# Refining a minibinder against a Tenacibaculum lipocalin-like protein

The binder covers a surface built mostly from β-strands on its target, a lipocalin-like domain-containing protein from Tenacibaculum. Tyrosines and an isoleucine lie there among acidic and basic side chains, with polar loop residues nearby. Every structure and outcome described here is computed, and none is measured.

Target sequence: MIGCSSNDDIDNNSVSIIGEWTLKAKFSSDGTDKNIDVCEQRSNITYKSNNTFDSNYFRTINGDCTLEDQDQNIEYKVEGNILEITYSYTRNGQTIIDVKKNKIKFPNNNTLETYEINQNGTTDSFPGDVWTKKE

Starting binder, a helical protein of 92 residues: VEYSEKEVVNAILNIVFQDPSEVDPEELEKYAKIIEEFAKKNPEKAAKIFRRIKRKGFGARASPSLRKILREALKEVAKEKGEAGEKLLEFV

The predicted pose of the binder on its target:
Amino acid sequence: MIGCSSNDDIDNNSVSIIGEWTLKAKFSSDGTDKNIDVCEQRSNITYKSNNTFDSNYFRTINGDCTLEDQDQNIEYKVEGNILEITYSYTRNGQTIIDVKKNKIKFPNNNTLETYEINQNGTTDSFPGDVWTKKE
Amino acid sequence: VEYSEKEVVNAILNIVFQDPSEVDPEELEKYAKIIEEFAKKNPEKAAKIFRRIKRKGFGARASPSLRKILREALKEVAKEKGEAGEKLLEFV
């Protein structure tokens, strides 16, 4: 018996970013836990197989857990351990395309860490955001 | 003068996405004042705008000299608004 059985499906990229993730924690660049509350932990991102994501960000405002910001169908791409997100802005009637890059890690099958990549190309030593797979 | 959220976002974009060597300093100061005046009147709305912008990565693109312009404007807000203004400095 060989290991050829049916593994011509791709990849054993052992964990995929595709799916729904809820925000577990946020850290400062020096590693300090920002201690986000239960409301902010309702925030979520769904990375879809069509290379877009939807996001919902919650925050406690005047005692109420409020959906503060959301995006739909934002283009993303994962190449290796780099997540690239493409944003489009309008400035004085001109369209500006900006690509945000984060380094990503999967410490286990249900945890996604995203690390800021600074303008000078360096990567933060601590994750900015930690996400948990929903389900 | 009361500025809209759209005008403030545009002012931030005109600071962040410019080449400091090619920009008119008076234009930069004008945009910085728009941000300062809006944030003094609407510090919670300003915080929301900056949270969204930081989430999308504007801070990663701004040059050090342009970040300084934003920081100086937000320091003026902090002098007037205390803790609410101080929180805005976290974004720059």

Each round alters the incumbent, the best design so far, and is compared with it.

Round 1. A60G removes the methyl group from a binder loop residue that grazes target Q119. The variant comes out behind in the prediction and is dropped. The glycine backbone hydrogen-bonds to Q119, but added loop flexibility may cost more than this bond returns.

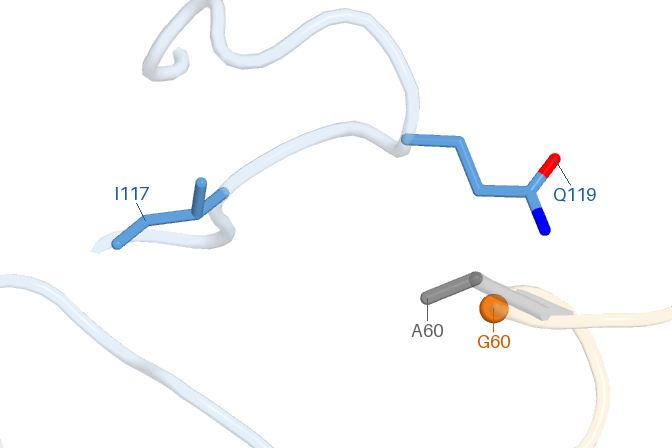
A60G near target I117 and Q119, with the old side chain in gray, the new residue in orange and target residues in blue. Throughout, dashed lines are the polar contacts of just the one model drawn; the description keeps to bonds found in a majority of the models.

Round 2. R61A shortens a loop arginine that lies against target D98 and forms a salt bridge with it. The substitution is predicted to be harmless but no better, so the incumbent stays. The backbone of binder residues 59 to 61 now hydrogen-bonds to target D98, and that of A60 also to target V99. These bonds may offset the loss of both the salt bridge and binder F58's contact with target Y89.

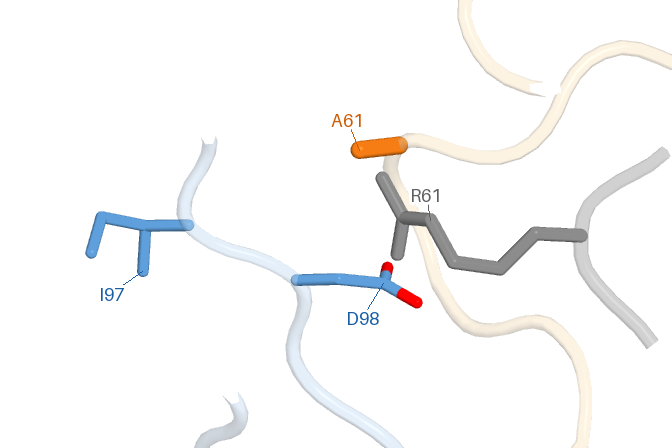
R61A beside target I97 and D98, with the old binder laid onto the new pose.

Round 3. F17K puts lysine in helix 1, where the phenylalanine rests on target Y89, I96 and D98 and its backbone hydrogen-bonds to target R91. This is predicted to be very harmful, and no reliable binding arrangement emerges. A flexible, charged chain is probably a poor cover for the largely nonpolar Y89 and I96.

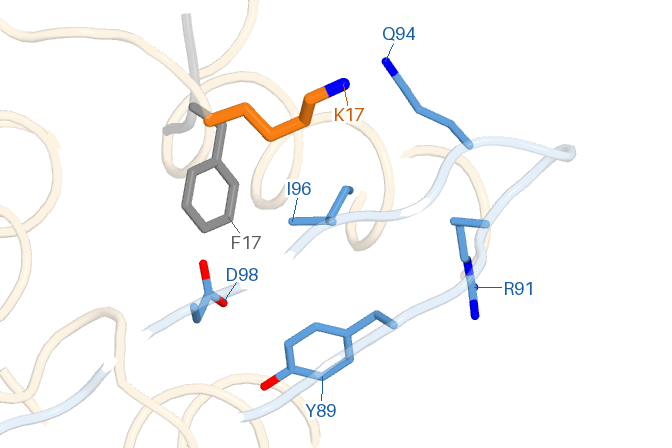
F17K with target Y89, R91, I96 and D98.

Round 4. R55E/K56R changes two neighbors in helix 3. R55 touches target Y57, pairs with D69 and hydrogen-bonds through its backbone to K100, while K56 pairs with target D71 and touches Y87. The variant falls far behind in the prediction, its placement uncertain. Glutamate facing acidic residues is a plausible cause, though neither substitution is tested alone.

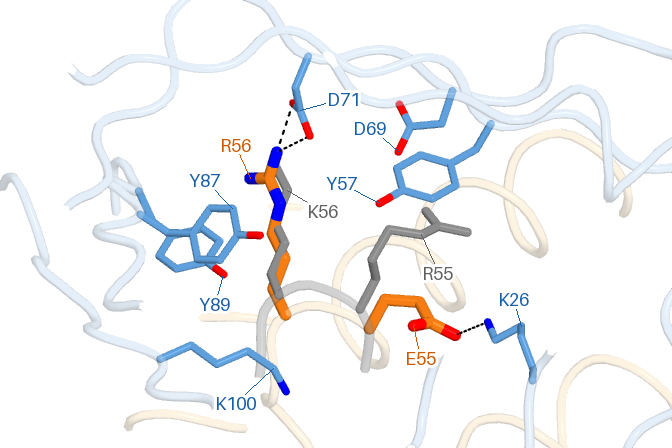
R55E/K56R with target Y57, D69, D71, Y87 and K100.

Round 5. N14Q lengthens a helix 1 amide that leans on target R91 and hydrogen-bonds to target N92. The prediction puts it behind the incumbent. Glutamine keeps the R91 contact but loses the bond, suggesting that asparagine's shorter reach suits N92.

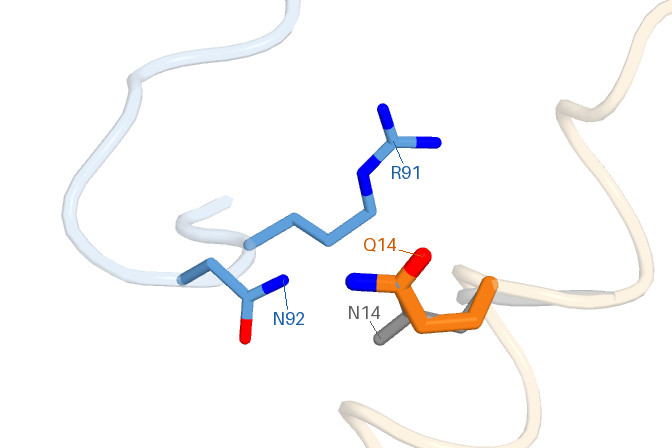
N14Q beside target R91 and N92.

Round 6. F58L exchanges a loop phenylalanine lying against target Y89 for leucine. It comes out ahead in the prediction and becomes the incumbent. Leucine touches the same tyrosine, so the contacts alone do not explain the gain; a smaller hydrophobic group may simply fit more comfortably.

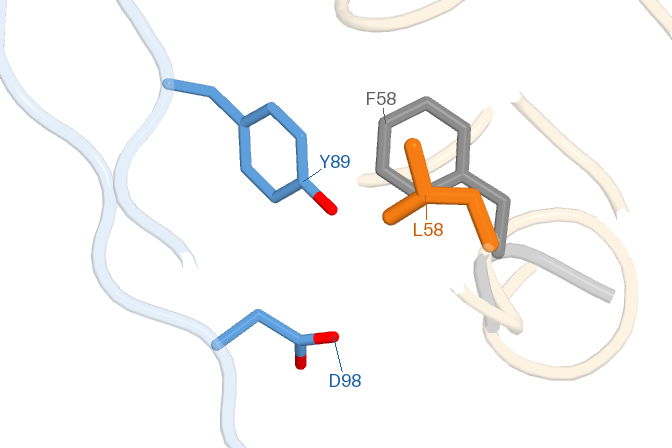
F58L beside target Y89 and D98.

Round 7. R51Y replaces a helix 3 arginine that forms a salt bridge with target E68 and lies against target R59 despite their shared charge. The change is predicted to be harmful. Tyrosine touches both residues, and binder R55 gains bonds to target Y57 and D71. Apparently these do not make up for the arginine, whose charge may suit this generally acidic region.

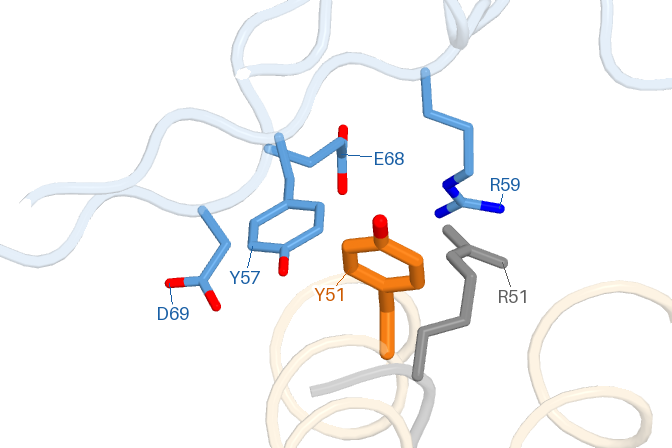
R51Y with target Y57, R59, E68 and D69.

Round 8. N14Q/A60P revisits the asparagine that contacts target R91 and N92, and puts proline where alanine brushes target Q119. The pair comes out far behind in the prediction. Q14 hydrogen-bonds to R91 instead of N92, binder N10 loses its bond to the N92 backbone, and P60 only skims target E116 and Q119. Since N14Q alone costs less in round 5, proline may add a penalty by constraining the loop.

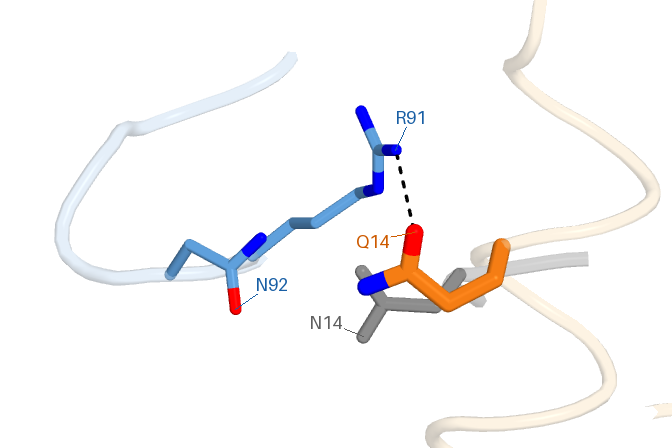
N14Q with target R91 and N92.

Round 9. F91E places an acid in binder helix 5, where phenylalanine has no lasting target contact. The prediction is essentially unchanged, and the substitution is not kept. The glutamate hardly reaches target R59, probably too little to matter.

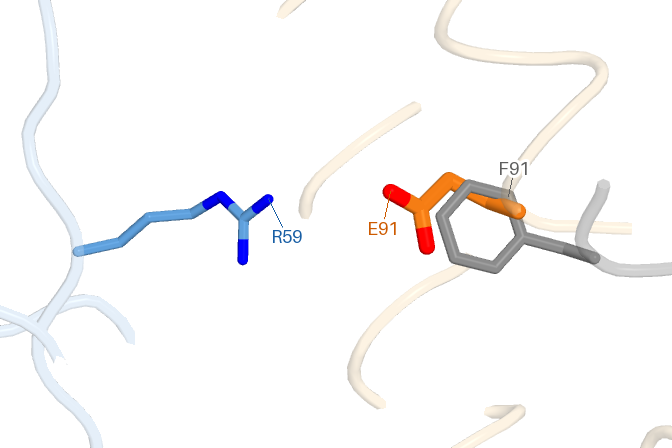
F91E near target R59.

Round 10. F50A/L58F trims a helix 3 phenylalanine with no regular target contact and restores phenylalanine where leucine meets target Y89. Together they are predicted to be harmful. A50 stays off the target, and F58 touches Y89. Undoing round 6 could account for this, leaving the effect of F50A unknown.

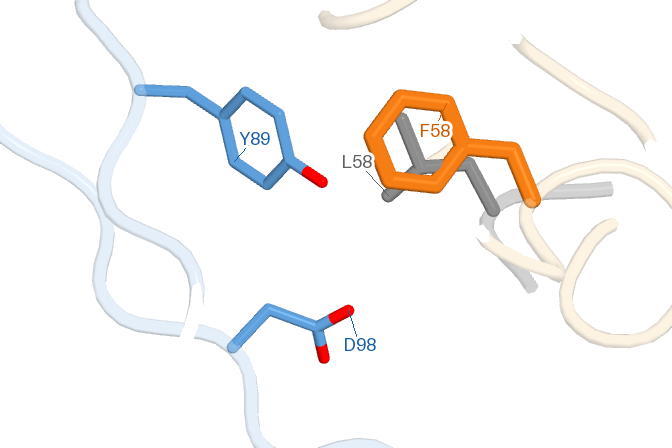
L58F beside target Y89 and D98.

Round 11. A32G/A47E changes alanines in helices 2 and 3, neither in sustained contact with the target. The pair is predicted to be helpful, and both join F58L in the incumbent. E47 lies against target R59 and forms a salt bridge with it, while binder R51 loses its bridge to target E68. G32 remains away from the interface. The new charge pair is the likeliest explanation, but its share is not isolated.

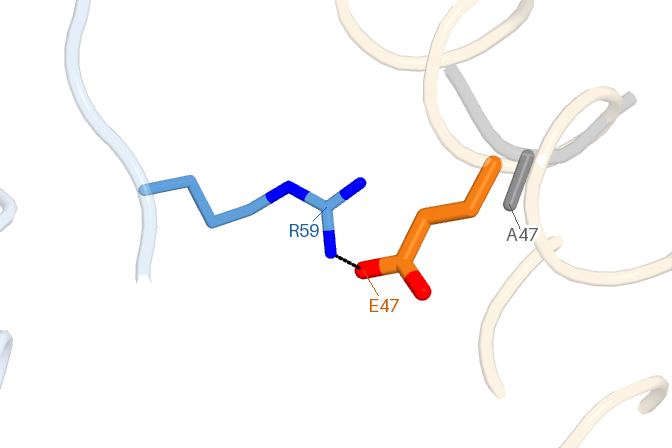
A47E beside target R59.

Round 12. L13W enlarges a helix 1 leucine nestled against target Y89 and R91. The variant lands far behind in the prediction and cannot be placed on the target with confidence. Tryptophan is probably too bulky for this space.

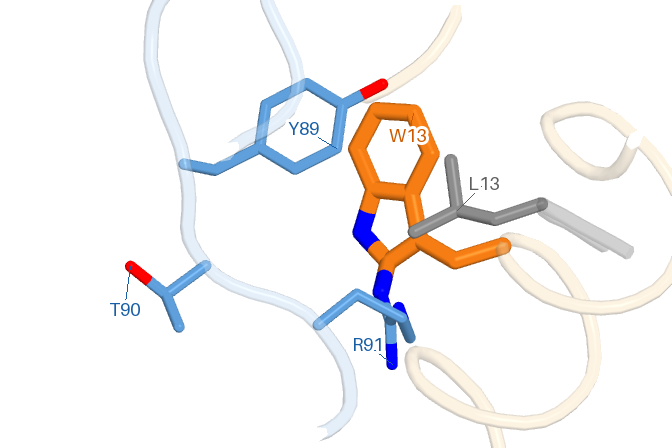
L13W with target Y89, T90 and R91.

Round 13. Y31T/L58D alters a helix 2 tyrosine that grazes target N92 and the leucine on target Y89. The combination is predicted to be very harmful. D58 hydrogen-bonds to Y89 but sits near the negative charge of target D98. T31 leaves the interface, and binder N10 and N14 lose their bonds to N92. New bonds from N14 to target R91 and from binder E44 to target R59 evidently do not compensate. Both repulsion and the lost N92 bonds may contribute.

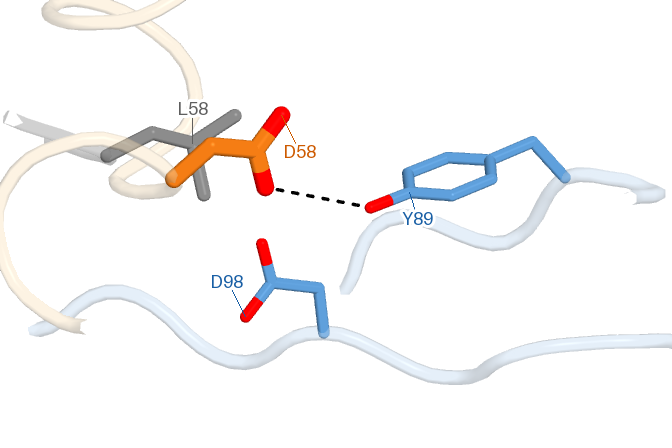
L58D beside target Y89 and D98.

Round 14. R51A cuts back the arginine that still lies against target R59. It comes out far behind in the prediction. Alanine scarcely reaches target R59 or E68, and binder E44, K48 and R55 pick up contacts with target N62, I61 and E68, respectively. The incumbent already lacks R51's salt bridge, so arginine's length and overall charge probably matter beyond that bond.

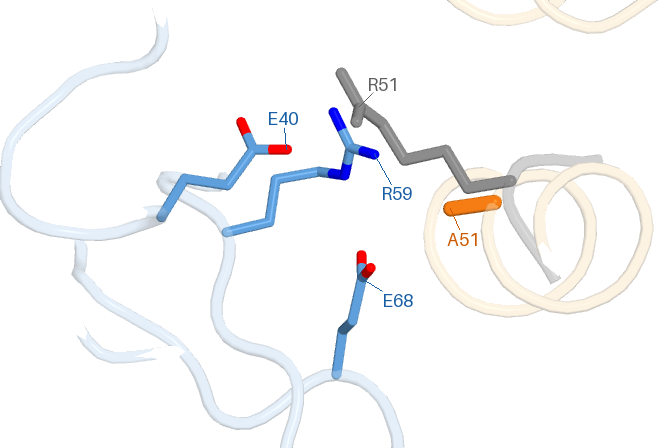
R51A with target E40, R59 and E68.

Round 15. R61E reverses the charge of the loop residue paired with target D98. The predicted harm is large. E61 brings one acid close to another, and binder E47 no longer rests against target R59. Because alanine is tolerated here, repulsion is a better explanation than the missing salt bridge.

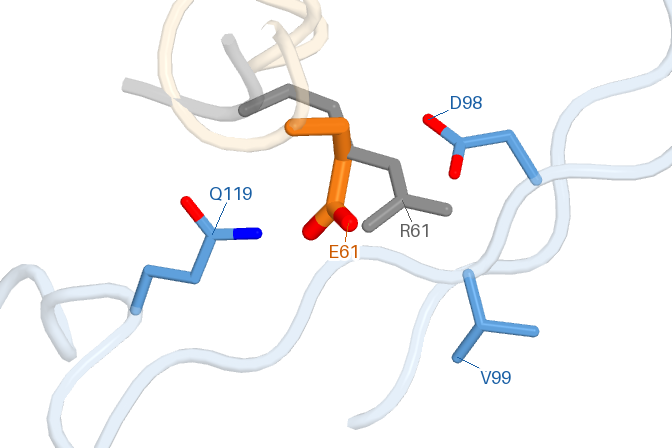
R61E with target D98, V99 and Q119.

Round 16. R51M/L58A replaces the arginine on target R59 and shrinks the leucine on target Y89. The prediction leaves this variant far behind, without a dependable model of the complex. Methionine lacks arginine's charge and alanine offers little packing surface, so either or both could be responsible.

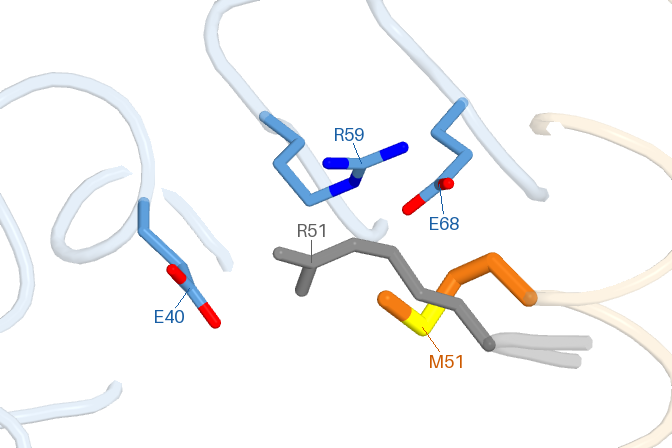
R51M with target E40, R59 and E68.

Round 17. F17L/L58Y changes the phenylalanine spanning target Y89, I96 and D98, along with the leucine that also meets Y89. The pair is predicted to be very harmful. L17 retains only Y89, and Y58 touches target Y87 instead. Binder K56 and E47 lose their packing against target Y89 and R59, respectively. Poorer coverage around Y89 is a likely cause, though the substitutions cannot be separated.

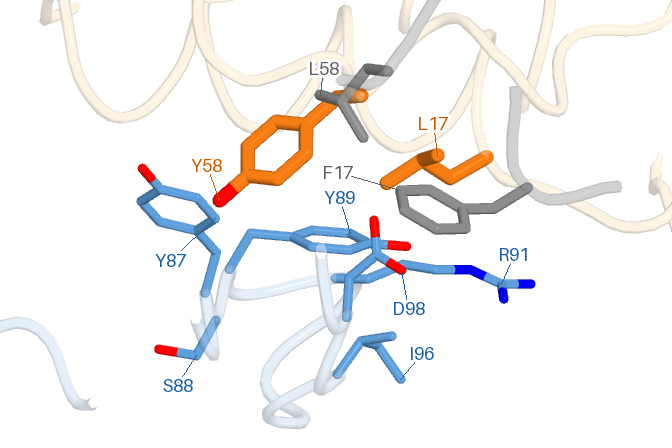
F17L/L58Y with target Y87, Y89, R91, I96 and D98.

The best design carries A32G/A47E/F58L. It comes out far ahead of the start in the prediction, with a confidently modelled interface.

Final binder: VEYSEKEVVNAILNIVFQDPSEVDPEELEKYGKIIEEFAKKNPEKAEKIFRRIKRKGLGARASPSLRKILREALKEVAKEKGEAGEKLLEFV

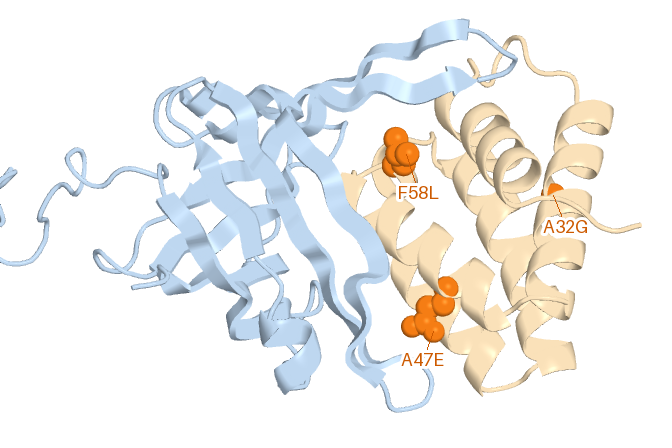
The final complex, with the target in pale blue, the binder in pale orange and side chains that differ from the start as orange spheres.

The predictions favor closely fitted hydrophobic side chains around target Y89: leucines at binder positions 13 and 58, and phenylalanine at 17. Beside them, binder N10 and N14 offer short amides to target N92. Along helix 3, the favored design presents basic R52 and R55 to the acidic patch at target D69 and D71, and both E47 and the long R51 to target R59, although E47 is tested only together with G32.

The predictions argue against great bulk at binder position 13, lysine at 17, a longer amide at 14, glycine at 60 and replacing arginine at 51. Position 61 accepts arginine or alanine, but an acid there is disfavored, probably because it faces target D98. Combined substitutions suggest the same caution about acids at 55 and 58.